User: What surface of the target does this minibinder cover? The target is a KOW domain-containing protein from Calditrichota, or possibly one domain of it.

Target sequence: MNWFALYTRPRHEKKVYDQLVQKKVETFLPLIERVHQWKDRKKRVSTPLFTSYVFIKIELKDRYYSLQTHGVVRLVSFGGKPATIPDWQIEQLKQVIEHPETVKLEHYLREGDWVQVIDGPFRNIKGRLKELRGETRVVINIDGIYQSASFVIDKSLVEKTDAVENNSR

Starting binder: MTEEEKYKERERLMNIIHDLLKEFEKRYEEEYGDDDEEEYVNRVYSRYEPAIMKSFAEIDELWEQ

A model of the two together, with the target as the first chain:
């Protein structure tokens, strides 16, 4: 069983998630809460962090059961074969979205020191440390979709660590 | 193309896809709320879909012989 990414029609991610859960497919849809302005009040709305992506954990041979879901367009592929996402990246993303206040979408990052968070709600997360938009952030890559998430961190809460071995290609 | 060139081209094409999706989301947030989502998506996403699907197709072709 490996994690993969499905590319869906935009704004269909929740519908795809619901159908896959009903089909008993292990499914992950990272949502973040946004404040949307409604006339004279604000409304909290949960929206996908990664537009058009839903993550599934499957045996690859069984992929067509998931692909036959309404709103699914394709399985994301790299190098002519479906791209796998390391389990630890999905687990880190699950932890990150539990504390979504500073979470932002980023391009896939190849540069910057590898660090590990040593305390706080992001403890044990490994990623790259970067100064972005005047803030110190940890960037966590998601290999199967060539995108990343970041969160604000105090530099005192990180320590330099060895690179996580993967082919960053 | 070398393998290294294919890898770099894939990254470029994935970035194009994501930039188009980001542009679609920004336009959605500026123009429509959730109540009109299906009609909006059907009408407006069609302007982005050809370029997105072309980029996915180009990625697939990088490793075809």
């Amino acid at each position: 069983m490996n994690w993969f990414a499905l590319y869906t029609r935009p704004r269909h991610e929740k519908k795809v998630y619901d159908q896959l859960v009903q089909k008993k497919v292990e499914t992950f849809l990272p949502l973040i809460e946004r404040v949307h302005q409604w006339k004279d009040r604000k409304k909290r709305v949960s929206t996908p962090l990664f537009t058009s992506y839903v993550f599934i954990k499957i045996e690859l041979k069984d992929r067509y059961y998931s692909l036959q879901t309404h709103g699914v367009v394709r399985l994301v592929s790299f190098g002519g074969k479906p791209a796998t996402i390391p389990d630890w990246q999905i687990e880190q993303l699950k932890q990150v979205i539990e504390h979504p206040e500073t979470v932002k979408l980023e391009h896939y990052l190849r540069e910057g020191d590898w660090v590990q968070v040593i305390d706080g709600p992001f403890r044990n997360i490994k990623g790259r440390l970067k100064e972005l938009r005047g803030e110190t952030r940890v960037v966590i890559n998601i290999d199967g979709i060539y995108q990343s998430a970041s969160f604000v961190i105090d530099k005192s809460l990180v320590e330099k660590t060895d690179a996580v071995e993967n082919n960053s290609r | 193309m070398t393998e290294e060139e294919k890898y770099k081209e894939r990254e470029r094409l994935m970035n194009i896809i994501h930039d188009l999706l980001k542009e679609f989301e920004k336009r959605y947030e500026e123009e429509y709320g959730d109540d009109d989502e299906e009609e909006y998506v059907n009408r407006v996403y069609s302007r982005y879909e050809p370029a997105i699907m072309k980029s996915f197709a180009e990625i697939d072709e990088l490793w075809e012989q």

Model: Its two helices cover a stretch running from the target's basic loop at Arg9, Pro10 and Arg11, across strands bearing Tyr7, Tyr53 and Arg74, to the loop aromatics Phe78 and Tyr146. All structures and binding effects here are computed, and would take experiments to confirm. Each mutant is built on and compared with the reference, meaning the best design so far.

User: Binder Tyr7, in the first helix, rests against target Arg169. Rate Tyr7Phe: helps, hurts, or neutral?

Model: Neutral, by prediction. Phenylalanine keeps the contact with target Arg169, which suggests that the hydroxyl adds little.

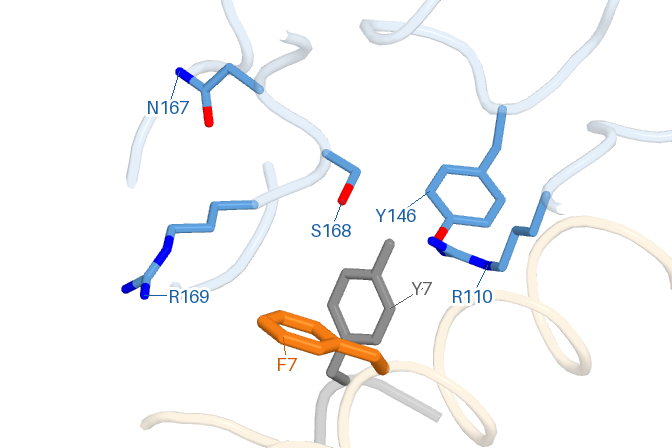
Tyr7Phe, with the old side chain in gray, the new in orange, and target residues including Arg110, Tyr146 and Arg169 in blue. These views use one predicted model apiece and draw its polar contacts as dashes; the text goes by what most predictions agree on, which may be fewer bonds.

User: Binder Asp60, in the second helix, forms a salt bridge with target Arg74. Where does Asp60Gln land relative to the reference?

Model: On par, as modelled. Glutamine trades the bridge for a hydrogen bond to the backbone of target Gly80, while packing shifts elsewhere. The gains and losses may cancel.

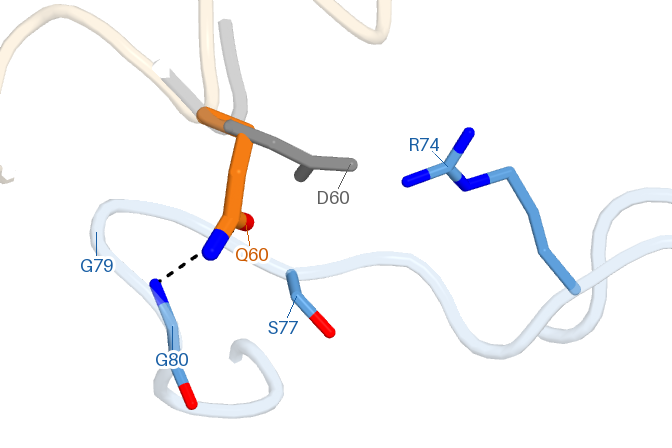
Asp60Gln with target Arg74, Ser77, Gly79 and Gly80.

User: Tyr7Gln removes the binder ring that lies against target Arg169. Does it improve binding?

Model: No, it is predicted to be roughly neutral. Glutamine only grazes target Tyr146, and binder Trp63 picks up target Phe78. The ring's contact with Arg169 looks dispensable.

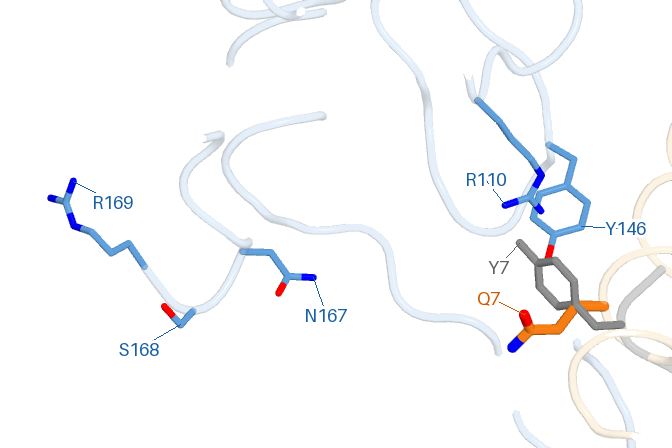
Tyr7Gln with target Arg110, Tyr146 and Arg169.

User: Binder Ile17, in the first helix, just brushes target Tyr53. True or false: Ile17Val would outperform the reference.

Model: False, the two are expected to tie. Valine makes the same glancing contact, so the extra carbon of isoleucine probably does little.

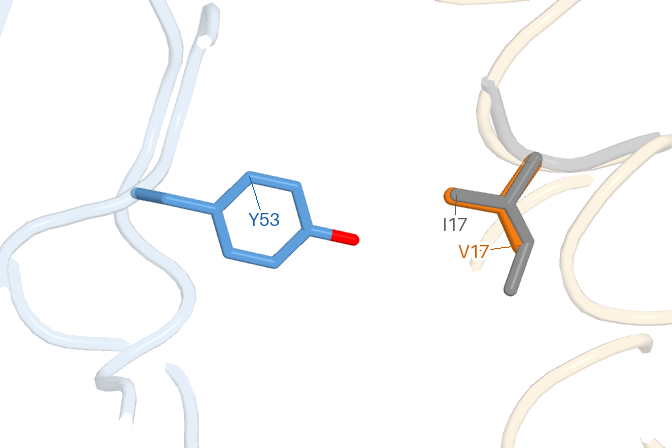
Ile17Val with target Tyr53.

User: Binder Phe24, in the first helix, lies against target Pro10 and Arg11. Does Phe24Leu help, hurt, or make no difference?

Model: It makes no real difference in the predictions. Leucine keeps Pro10 but not Arg11, and binder Glu37 loses its salt bridge to that arginine. A smaller hydrophobic group seems enough to cover the proline.

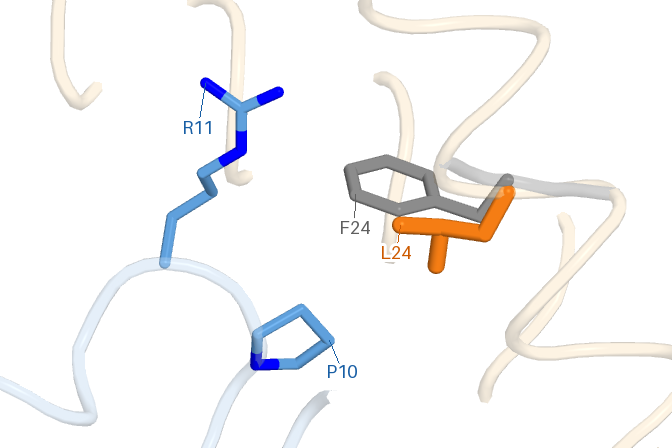
Phe24Leu with target Pro10 and Arg11.

User: Binder Glu37, in the loop between the helices, pairs with target Arg11. Where does Glu37Phe land against the reference?

Model: Below it in predicted binding. The ring settles against target Arg11 and His12. Binder Glu29 gains a salt bridge to Arg11, but binder Phe24 and Val41 lose their packing there. The bulky ring may displace better contacts than it supplies. The starting design remains the reference.

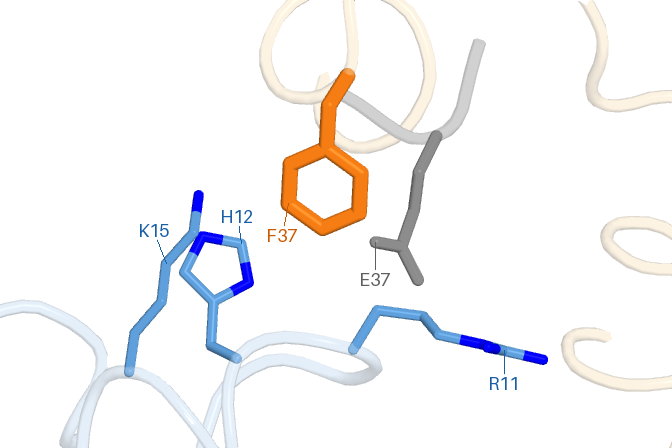
Glu37Phe with target Arg11, His12 and Lys15.

User: Tyr7Lys puts a positive charge where the binder's tyrosine meets target Arg169. Does it improve binding?

Model: No, the computed effect is roughly neutral. Lysine finds no lasting partner, while binder Ile59 gains contact with target Phe78. With aromatic, polar and charged replacements all tolerated, this position appears to contribute little.

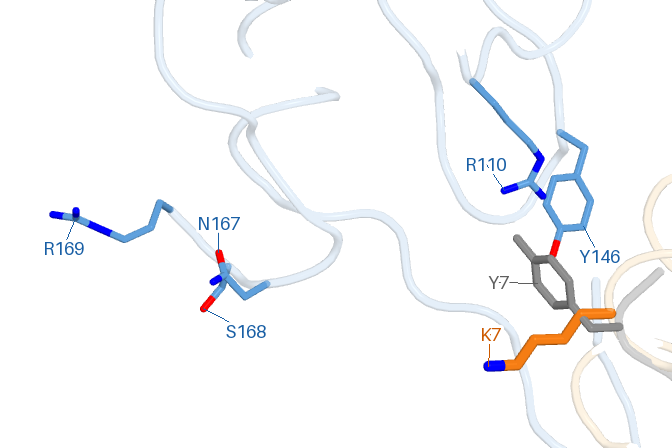
Tyr7Lys with target Arg110, Tyr146 and Arg169.

User: Binder Arg10, in the first helix, lies against target Phe78 and Tyr146, and hydrogen-bonds to Tyr146 and the Arg169 backbone. True or false: Arg10Glu would outperform the reference.

Model: True, it is predicted to bind better, and it becomes the reference. Glutamate keeps both aromatic contacts and the bond to Tyr146, and exchanges the Arg169 bond for one to the backbone of target Gly79. A carboxylate can accept a hydrogen bond from a backbone NH, as arginine's side chain cannot, which may secure this loop. Reversing the charge may also suit an arginine-rich target surface.

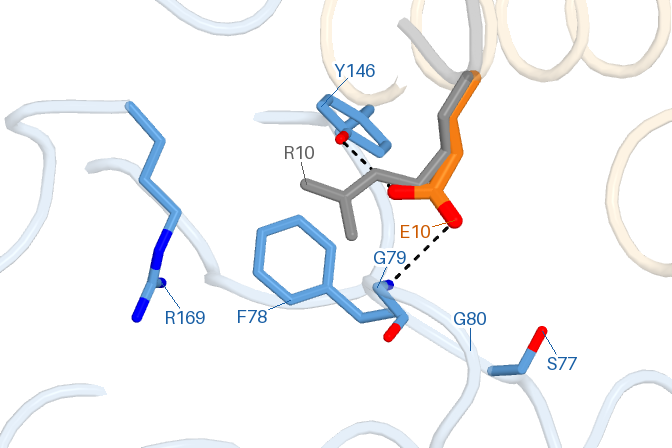
Arg10Glu with target Phe78, Gly79, Tyr146 and Arg169.

User: The neighboring binder residue, Glu11, forms a salt bridge with target Arg110 and touches Tyr146. Rate Glu11Gln: helps, hurts, or neutral?

Model: Neutral, as computed. Glutamine retains target Tyr146, hydrogen-bonds to Arg110, and reaches Tyr108 through packing and a backbone bond. These may offset the loss of the bridge and of a hydrogen bond from binder Tyr28 to target Arg11.

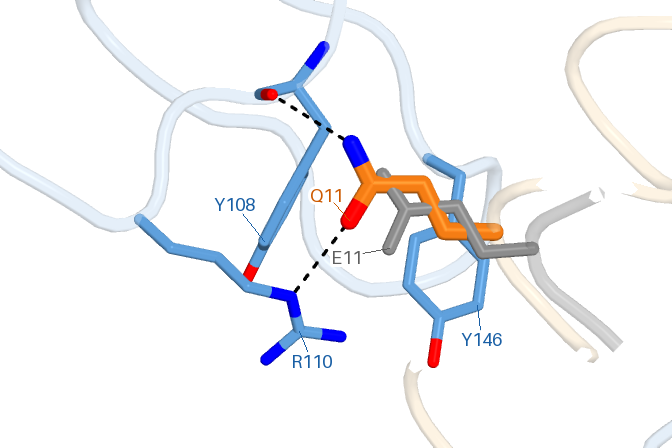
Glu11Gln with target Tyr108, Arg110 and Tyr146.

User: Binder Glu25, in the first helix, pairs with target Arg11 and rests on Thr51. Where does Glu25Tyr fall relative to the reference?

Model: Level with it, by prediction. Tyrosine covers target Pro10, Arg11 and Thr51, and hydrogen-bonds to Glu13 and the Arg11 backbone. Binder Glu49 gains a salt bridge to target Arg9, but binder Glu38 loses one to target Lys15, and binder Leu21 and Phe24 give up some packing. The local gains seem to be paid for elsewhere.

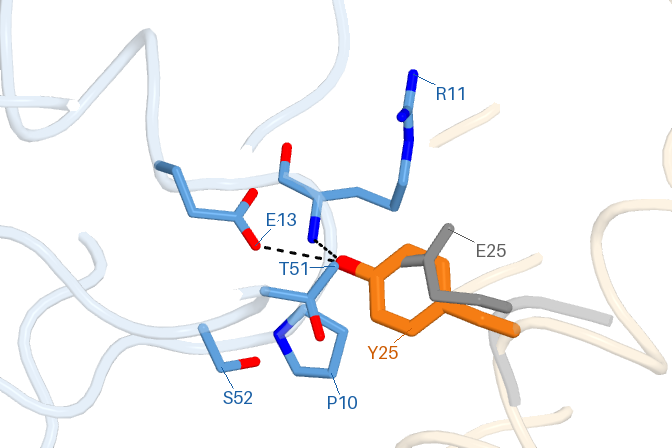
Glu25Tyr with target Pro10, Arg11, Glu13 and Thr51.

User: Glu11Asp shortens the binder acid that meets target Arg110 and Tyr146. Does it improve binding?

Model: No, modelled binding stays about the same. Aspartate keeps both partners and adds a hydrogen bond to target His107. Binder Glu49 gains a bridge to target Arg9, while binder Glu10 slips off target Phe78. Apparently several polar side chains can serve here.

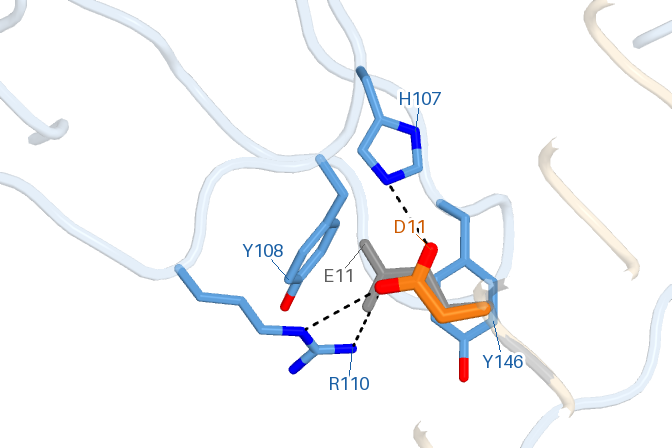
Glu11Asp with target His107, Tyr108, Arg110 and Tyr146.

User: Glu37Gln removes the charge with which this binder loop residue pairs with target Arg11. True or false: the mutant would outperform the reference.

Model: True, predicted binding improves, so the reference now carries both Arg10Glu and Glu37Gln. Glutamine itself has no stable target contact. Instead, the backbone of binder Gly33 hydrogen-bonds to target Arg11, and binder Asp34 forms a salt bridge with target Lys43. Against that, binder Tyr28 loses its bond to Arg11, and binder Glu25 sits near the like-charged target Glu13. Perhaps glutamine frees the loop to settle better, whereas phenylalanine, which also removes the charge, crowds Arg11.

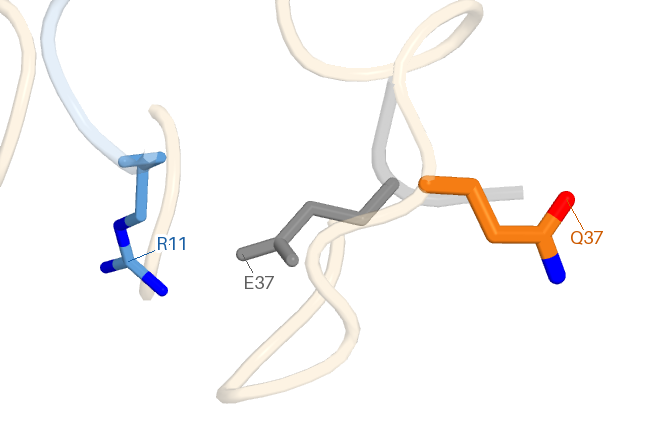
Glu37Gln with target Arg11.

User: Binder Glu4, early in the first helix, has no persistent contact with the target. Is Glu4Tyr helpful, harmful, or neutral?

Model: Neutral, according to the predictions. Tyrosine finds no partner either, probably because the position lies outside the interface.

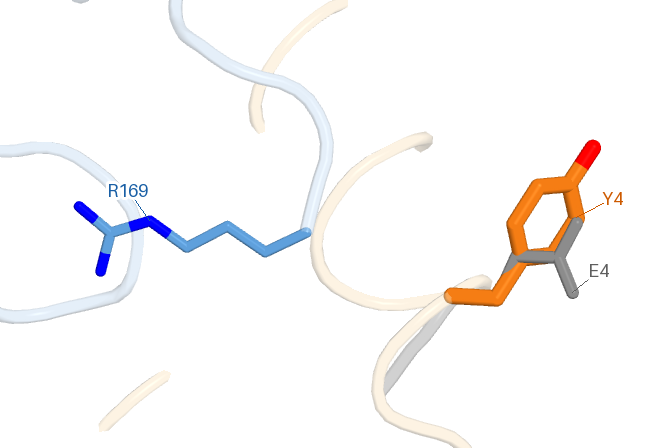
Glu4Tyr with target Arg169.

User: Binder Trp63, late in the second helix, lies over target Gly79 and Gly80. Where does Trp63Ser land relative to the reference?

Model: On par in computed binding. Serine makes no lasting contact, and binder Tyr7 and Glu10 lose contacts with the target's Phe78–Gly79 segment. Meanwhile binder Met14 gains target Phe78 and Ile145, and binder Leu21 gains target Tyr7. That repacking may compensate for the missing ring.

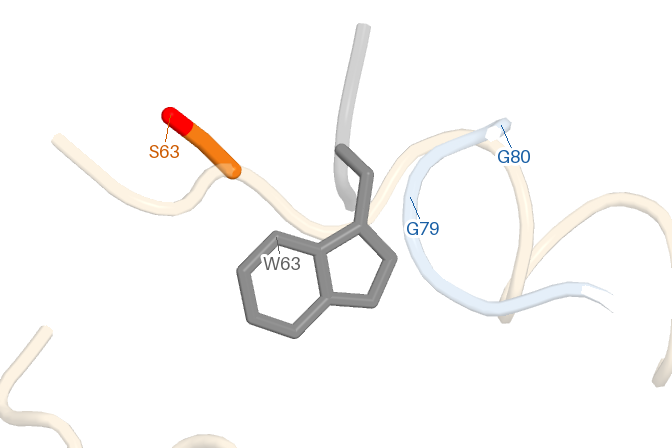
Trp63Ser with target Gly79 and Gly80.

User: Binder Tyr32, at the end of the first helix, skims target Trp38. Does Tyr32Phe improve binding?

Model: No, it is expected to be roughly neutral. The faint contact disappears, and is presumably too marginal to matter.

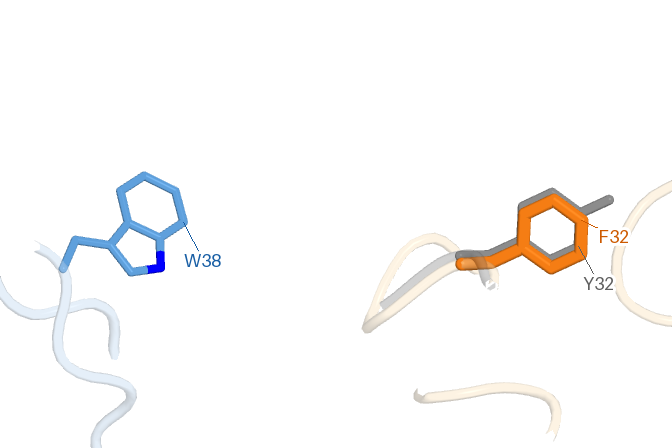
Tyr32Phe with target Trp38.

User: Binder Ile59, in the second helix, lightly touches target Ser77. True or false: Ile59Val would outperform the reference.

Model: False, the prediction is a tie. Valine touches Ser77 just as lightly, so trimming this side chain seems to cost little.

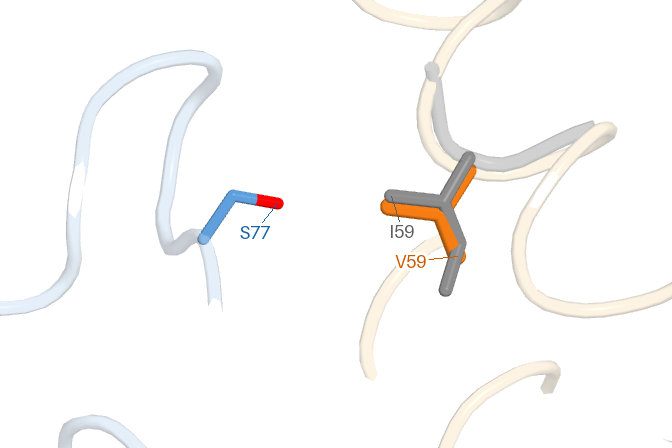
Ile59Val with target Ser77.

User: Which design is best overall?

Model: The one carrying Arg10Glu and Glu37Gln. Its predicted binding is far better than the starting design's, and its interface is modelled with confidence.

Final binder: MTEEEKYKEEERLMNIIHDLLKEFEKRYEEEYGDDDQEEYVNRVYSRYEPAIMKSFAEIDELWEQ

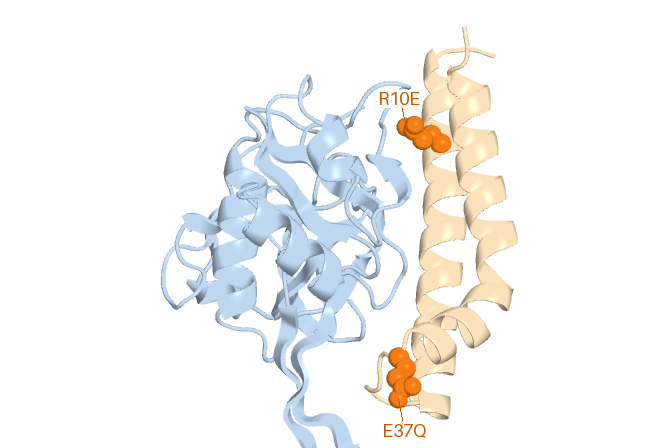
The final complex, with the target in pale blue, the binder in pale orange, and the Arg10Glu and Glu37Gln side chains as orange spheres.

User: What does this target want from a binder?

Model: The predictions favor glutamate over arginine at binder position 10, where it meets target Phe78 and Tyr146 and bonds to the Gly79 backbone. At position 37 they favor neutral, polar glutamine, with nearby binder Gly33 and Asp36 engaging target Arg11 and binder Asp34 pairing with target Lys43.

The modelled interface also rests on hydrophobic packing by binder Met14, Leu21, Val41, Met53 and Phe56, and on the hydrogen-bonding rings of binder His18 and Tyr45, which bond to target Tyr53 and Tyr7 respectively. None of these is substituted, so their importance is inferred from contacts alone.

Binder position 11 accepts glutamate, aspartate or glutamine facing target Arg110, and position 24 accepts phenylalanine or leucine over target Pro10. The substitutions at binder positions 4, 7, 17, 25, 32, 59, 60 and 63 leave predicted binding about the same. The predictions argue against a bulky aromatic at position 37, and against judging a side chain by its own contacts without checking what the rest of the binder gains or loses.